Client: The target is a DUF1127 domain-containing protein from Mesorhizobium sp.: MSAAQRAKHLDERGLRLAISVIELWISISASRLGYWRDLGMSDEKIRIRLGLLHTDHHTMVDTYERRFGELPRRPLGSVVTSGAF

The starting antibody Fv, numbered sequentially along each chain, is: VH: DVQLQESGPSLVKPSQTLSLTCSVTGDSSTRNIWSWIRKFPGNRLEYMGYVLNPYMTVYNPSLKSRISITRDTSKNQYYLDLNSVTTEDTATYYCANRSVEYWGQGTLVTVSA VL: DIVLTQSPATLSVTPGNSVSLSCRASQSVGDSLHWYQQKSHESPRLLIKYASQSLSGIPSRFSGSGSGTDFTLSINSVETEDFGMYFCQQRLEQLRTFGGGTKLEIK

Consultant: All structures and binding outcomes here are computed predictions, not measurements.

Client: Is VH Met56 to Leu predicted to be enhancing, neutral or detrimental for affinity?

Consultant: Enhancing. Leucine keeps methionine's packing against target Ile26 and His54 and adds His57, so its branched shape may fit this helical patch better. This design becomes the current lead.

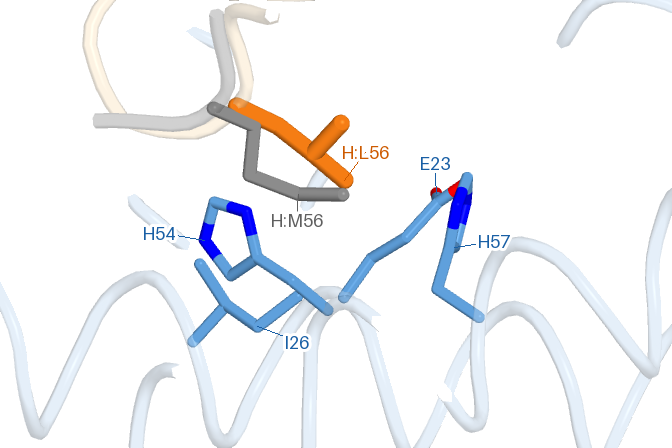
VH Met56 to Leu, with the old side chain gray, the new one orange, and target Glu23, Ile26, His54 and His57 blue. These views use one predicted model apiece and draw its polar contacts as dashes; only those that persist from model to model count as bonds in the text.

Client: Sort VH Arg31 to Ser with VH Arg98 to Tyr: stronger binder, weaker binder or no change?

Consultant: A far stronger predicted binder. VH Tyr98 gives up arginine's salt bridge to target Glu65, still hydrogen-bonds to His58, and packs against His58, Val61 and Leu71. VH Ser31 rests on target Leu71, which arginine only grazes. The pose shifts, pairing VL Lys49 with target Glu65 and separating VH Glu101 from the like-charged target Glu70. Neither mutation can be credited alone, and both carry forward.

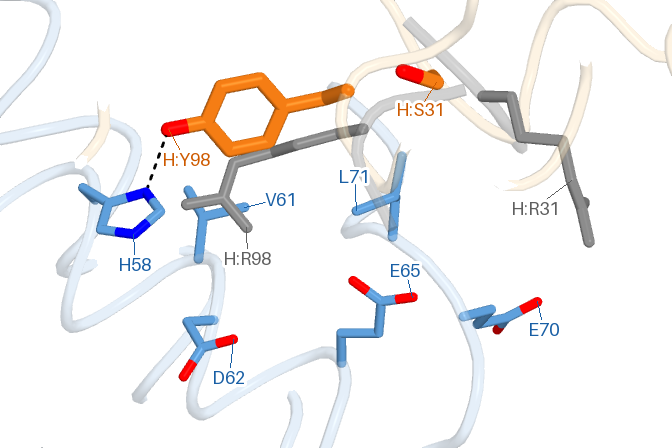
VH Arg31 to Ser and Arg98 to Tyr, with target His58, Val61, Glu65 and Leu71.

Client: Would VH Leu56 to Arg bind less well than the current lead?

Consultant: Yes, far less well in the prediction. Leucine contacts target Glu23, Ile26, His54 and His57, whereas the arginine design cannot be reliably placed. A long, charged side chain probably suits this patch poorly, despite the nearby glutamate.

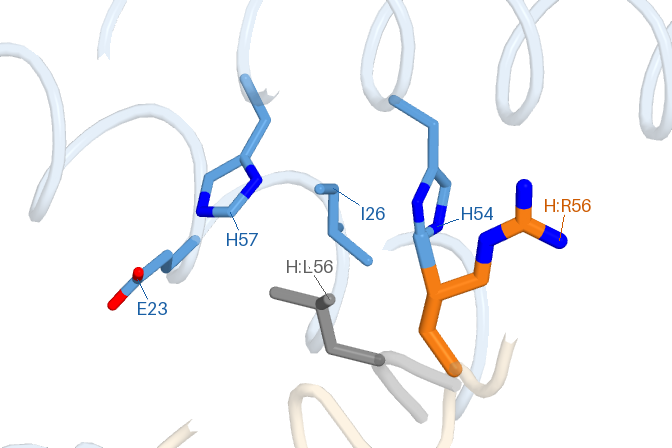
VH Leu56 to Arg, with target Glu23, Ile26, His54 and His57.

Client: Tell me whether VH Asn53 to Tyr with VH Ser99 to Arg leaves binding better or worse.

Consultant: Far worse, as modelled. In the current lead, VH Asn53 skims target Ser27 and Val80, and VH Ser99 lies against target Leu71. The larger replacements may crowd the interface, but no dependable pose confirms that.

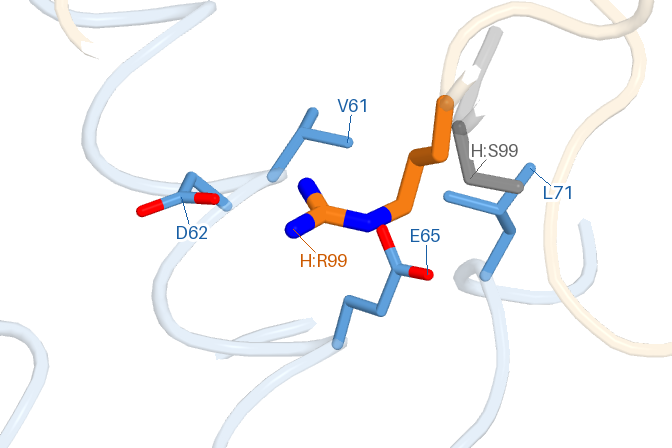
VH Ser99 to Arg, overlaid on the current lead's pose, with target Val61, Asp62, Glu65 and Leu71.

Client: How would you classify the effect of VL Tyr50 to Lys?

Consultant: Strongly detrimental to predicted affinity. Tyrosine hydrogen-bonds to target Asp62 and lies against Arg66. The new pose is uncertain, but lysine presumably sacrifices ring packing and brings positive charge near that arginine.

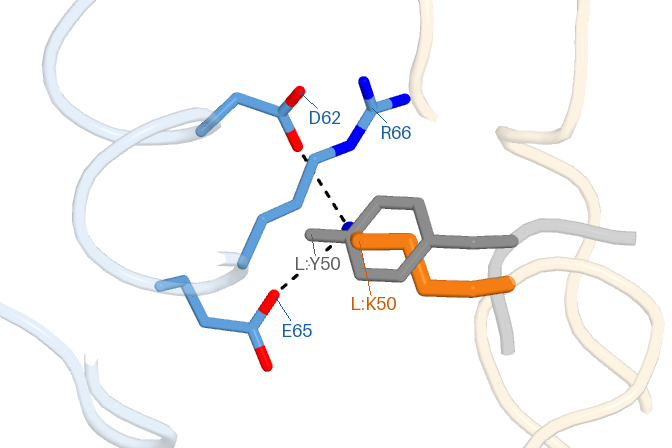
VL Tyr50 to Lys, with target Asp62, Glu65 and Arg66.

Client: Stronger, weaker or unchanged for VH Tyr50 to Gln with VL Lys49 to Asn?

Consultant: Predicted to be much weaker. VH Tyr50 only brushes target His54, while the framework residue VL Lys49 forms a salt bridge with target Glu65. Losing that charge could matter, but the mutations come together and yield no trustworthy pose.

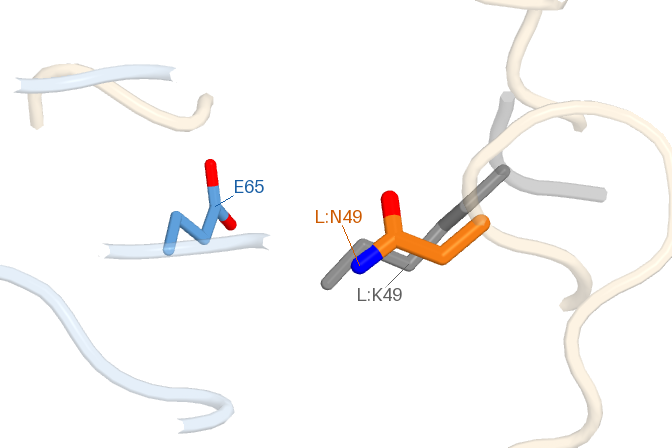
VL Lys49 to Asn, with target Glu65.

Client: Would VL Ser32 to Asp bind less well than the current lead?

Consultant: Yes, it is expected to bind far less well. Serine hydrogen-bonds to target Arg66. Aspartate makes a salt bridge there but also sits near target Asp62, and that repulsion plausibly outweighs the gain.

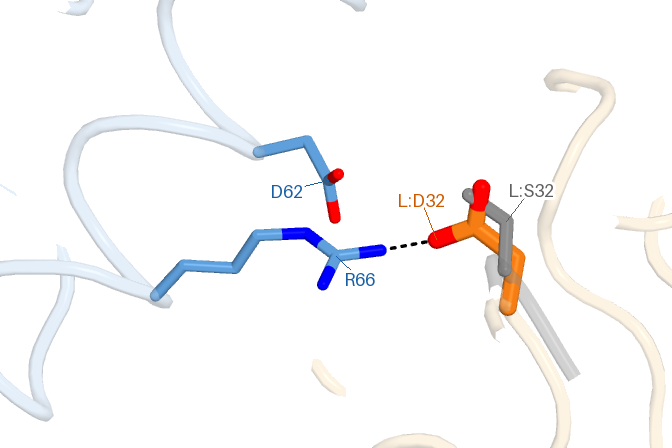
VL Ser32 to Asp, with target Asp62 and Arg66.

Client: Does VH Val58 to Tyr leave binding better or worse?

Consultant: Worse, by prediction. Valine lightly touches target His54, and tyrosine finds no consistent contact. So small a contact change does not really explain the decline.

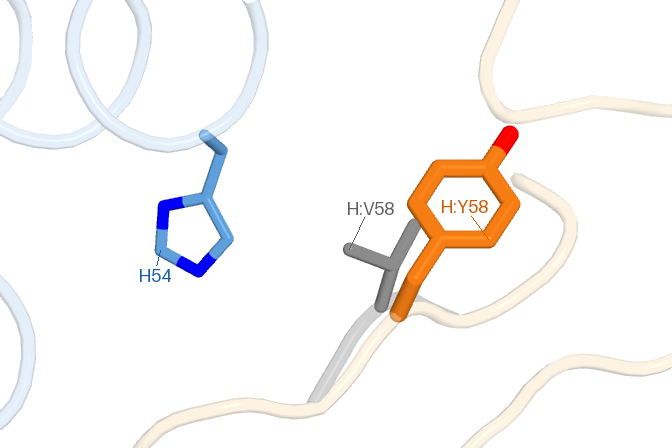
VH Val58 to Tyr, with target His54.

Client: Classify VH Thr30 to Ser with VH Ile33 to Met: enhancing, neutral or detrimental?

Consultant: Enhancing for computed affinity. VH Ser30 loses threonine's contact with target Arg73, but VH Met33 packs against target His57 and Val61, where isoleucine hardly reaches His57. Methionine's longer, flexible chain may be responsible, though no design isolates it. Both mutations join the current lead.

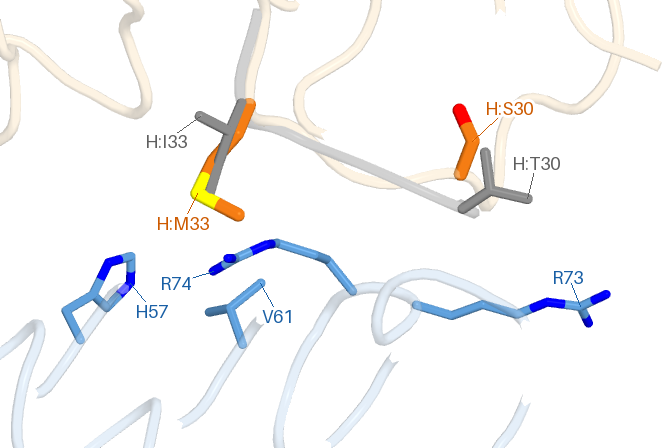
VH Thr30 to Ser and Ile33 to Met, with target His57, Val61, Arg73 and Arg74.

Client: Where does VH Tyr98 to Ala with VL Arg96 to His fall: stronger, weaker or no change?

Consultant: A far weaker binder in the model, with no reliable placement. Alanine cannot supply tyrosine's hydrogen bond to target His58 or its broad packing across His58, Val61 and Leu71. VL Arg96 only grazes target His58, so the missing ring is the likelier cause, though unproven.

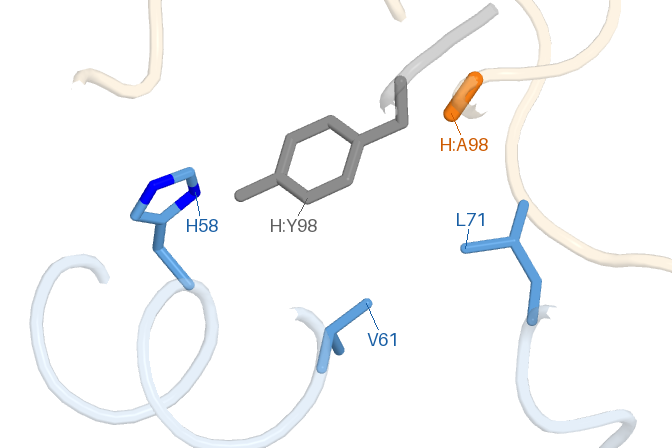
VH Tyr98 to Ala, with target His58, Val61 and Leu71.

Client: Would VH Asn32 to Thr with VH Leu52 to Tyr bind less well?

Consultant: Yes, predicted binding falls. VH Thr32 preserves asparagine's contact with target Arg74. VH Leu52 touches both target Glu23 and Arg74, while tyrosine keeps only Glu23.

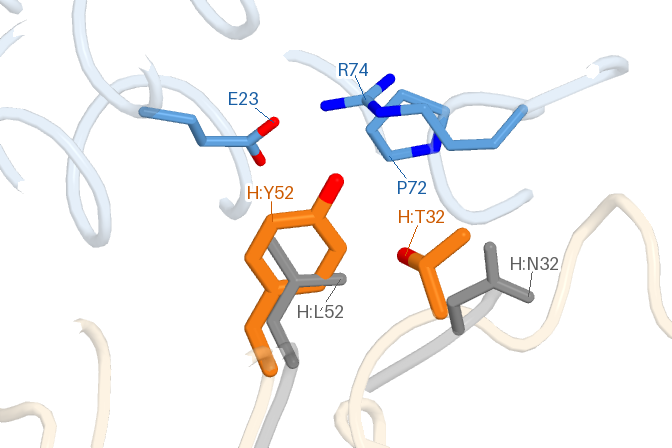
VH Asn32 to Thr and Leu52 to Tyr, with target Glu23, Pro72 and Arg74.

Client: Is VH Leu52 to Tyr alone better or worse than the current lead?

Consultant: Worse, so this mutation suffices to lower predicted binding. Tyrosine again keeps target Glu23 and loses Arg74, which also parts from VH Asn32. New VL contacts with target His54 and His58 apparently do not compensate. The smaller leucine may simply fit better.

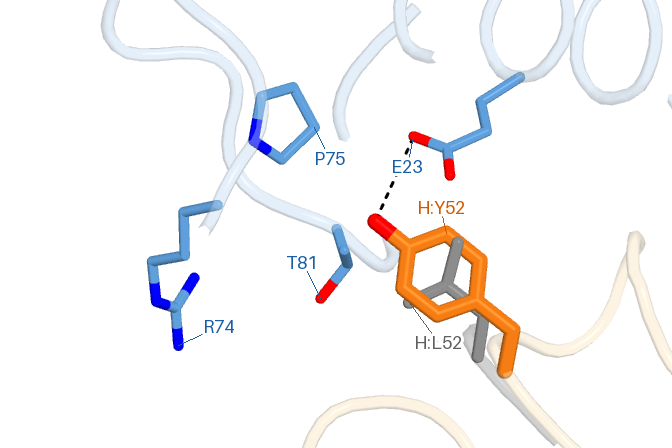
VH Leu52 to Tyr, with target Glu23, Arg74, Pro75 and Thr81.

Client: Is VH Ser31 to Thr with VL Ser32 to Ile enhancing, neutral or detrimental?

Consultant: Highly detrimental to modelled affinity. VH Thr31 loses serine's packing against target Leu71, and VL Ile32 lacks the hydroxyl that bonds to target Arg66. Both sites may prefer a small side chain, but their effects cannot be separated.

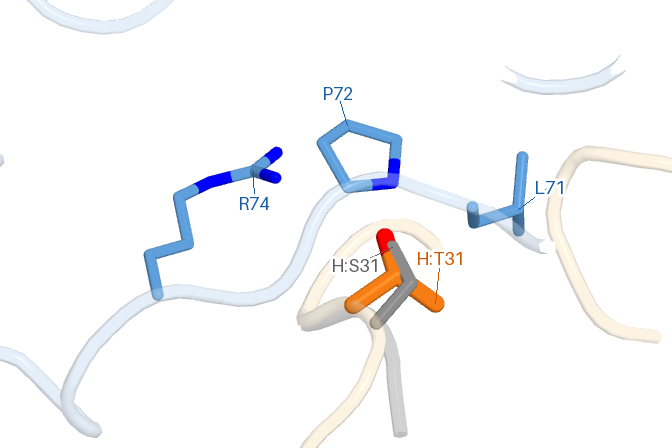
VH Ser31 to Thr, with target Leu71, Pro72 and Arg74.

Client: Sort VL Leu92 to His: stronger, weaker or no change?

Consultant: A weaker predicted binder. The backbone hydrogen bond to target His58 survives. Elsewhere some contacts form, but VL Ser32 loses its bond to target Arg66 and VH Val58 leaves target His54, so the cost may be indirect.

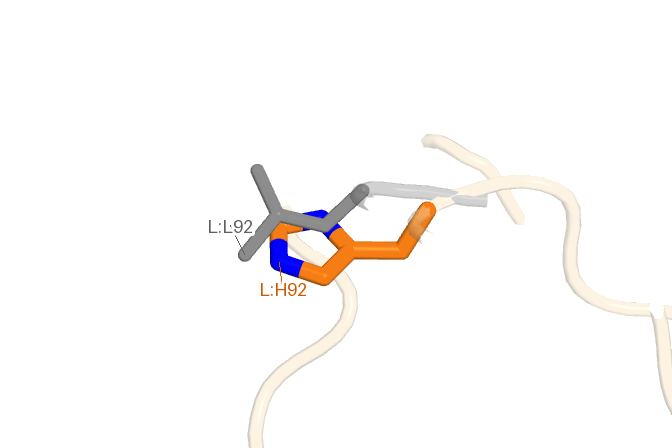
VL Leu92 to His, with no target residue near enough to draw.

Client: Would VH Leu56 to Ile with VH Ser99 to Glu bind less well?

Consultant: Yes, far less well, as computed. VH Ile56 keeps target Glu23 and Ile26 but loses His54 and His57. VH Glu99 retains target Leu71 while pressing against Glu65, whose salt bridge with VL Arg91 disappears. Poorer shape and charge repulsion could both contribute.

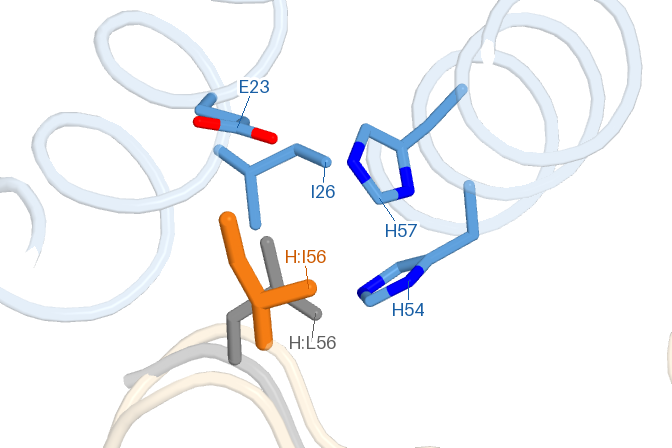
VH Leu56 to Ile, with target Glu23, Ile26, His54 and His57.

Client: Tell me whether VH Leu56 to Tyr with VL Glu93 to Tyr binds better or worse.

Consultant: Far worse, the prediction says. VH Tyr56 gains a hydrogen bond to target His57 but loses Glu23, and nearby VH Leu52, Tyr55 and Val58 shed packing contacts. Either residue at VL 93 merely brushes target His58. The bulky VH ring may displace its loop, though the VL mutation could also matter.

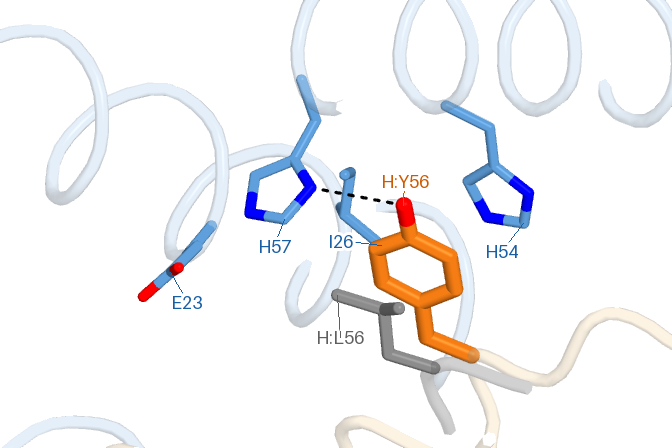
VH Leu56 to Tyr, with target Glu23, Ile26, His54 and His57.

Client: How do you classify VL Ser32 to Pro with VL Leu92 to Ile?

Consultant: Strongly detrimental to expected affinity. VL Ile92 keeps the backbone bond to target His58, but VL Pro32 loses serine's bond to target Arg66. Proline may also distort the loop, although neither mutation is tested alone.

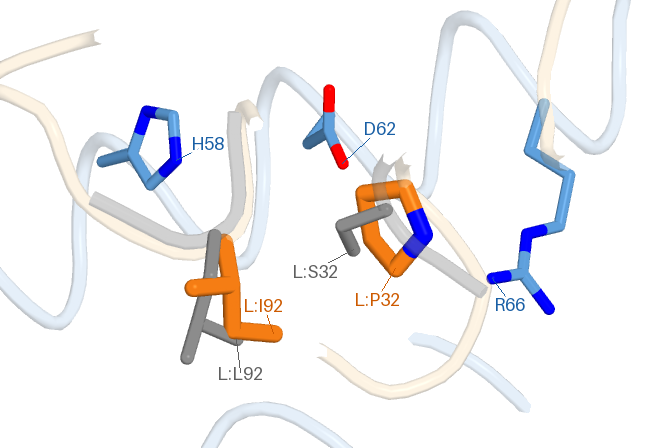
VL Ser32 to Pro and Leu92 to Ile, with target His58, Asp62 and Arg66.

Client: Which design is best overall?

Consultant: The one combining VH Thr30 to Ser, Arg31 to Ser, Ile33 to Met, Met56 to Leu and Arg98 to Tyr, with VL unchanged. It is predicted to bind far better than the start, with moderate confidence in its interface: VH: DVQLQESGPSLVKPSQTLSLTCSVTGDSSSSNMWSWIRKFPGNRLEYMGYVLNPYLTVYNPSLKSRISITRDTSKNQYYLDLNSVTTEDTATYYCANYSVEYWGQGTLVTVSA VL: DIVLTQSPATLSVTPGNSVSLSCRASQSVGDSLHWYQQKSHESPRLLIKYASQSLSGIPSRFSGSGSGTDFTLSINSVETEDFGMYFCQQRLEQLRTFGGGTKLEIK

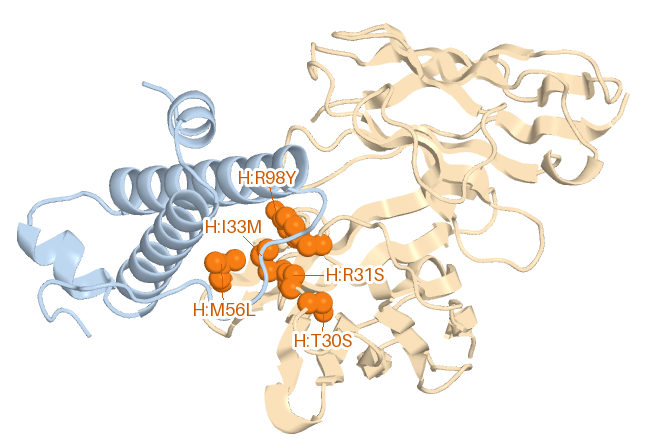
The final complex, with the target pale blue, the binder pale orange and the mutated side chains as orange spheres.

Client: What does this target want from a binder?

Consultant: The predictions favor uncharged, closely fitting VH side chains. The clearest case is VH Leu56 against target Ile26, His54 and His57. Paired mutations also support VH Tyr98 across target His58, Val61 and Leu71, VH Met33 reaching target His57 and Val61, and a small VH Ser31 beside target Leu71.

In VL, they favor polar partners for target Asp62, Glu65 and Arg66: salt bridges from VL Asp31, Lys49 and Arg91, and hydrogen bonds from the neutral VL Ser32 and Tyr50.

They disfavor arginine at VH 56, tyrosine at VH 52 or 58, lysine at VL 50, histidine at VL 92 and aspartate at VL 32. Because opposite charges sit side by side on this target, a new salt bridge is worth pursuing only if it avoids the neighboring like charge.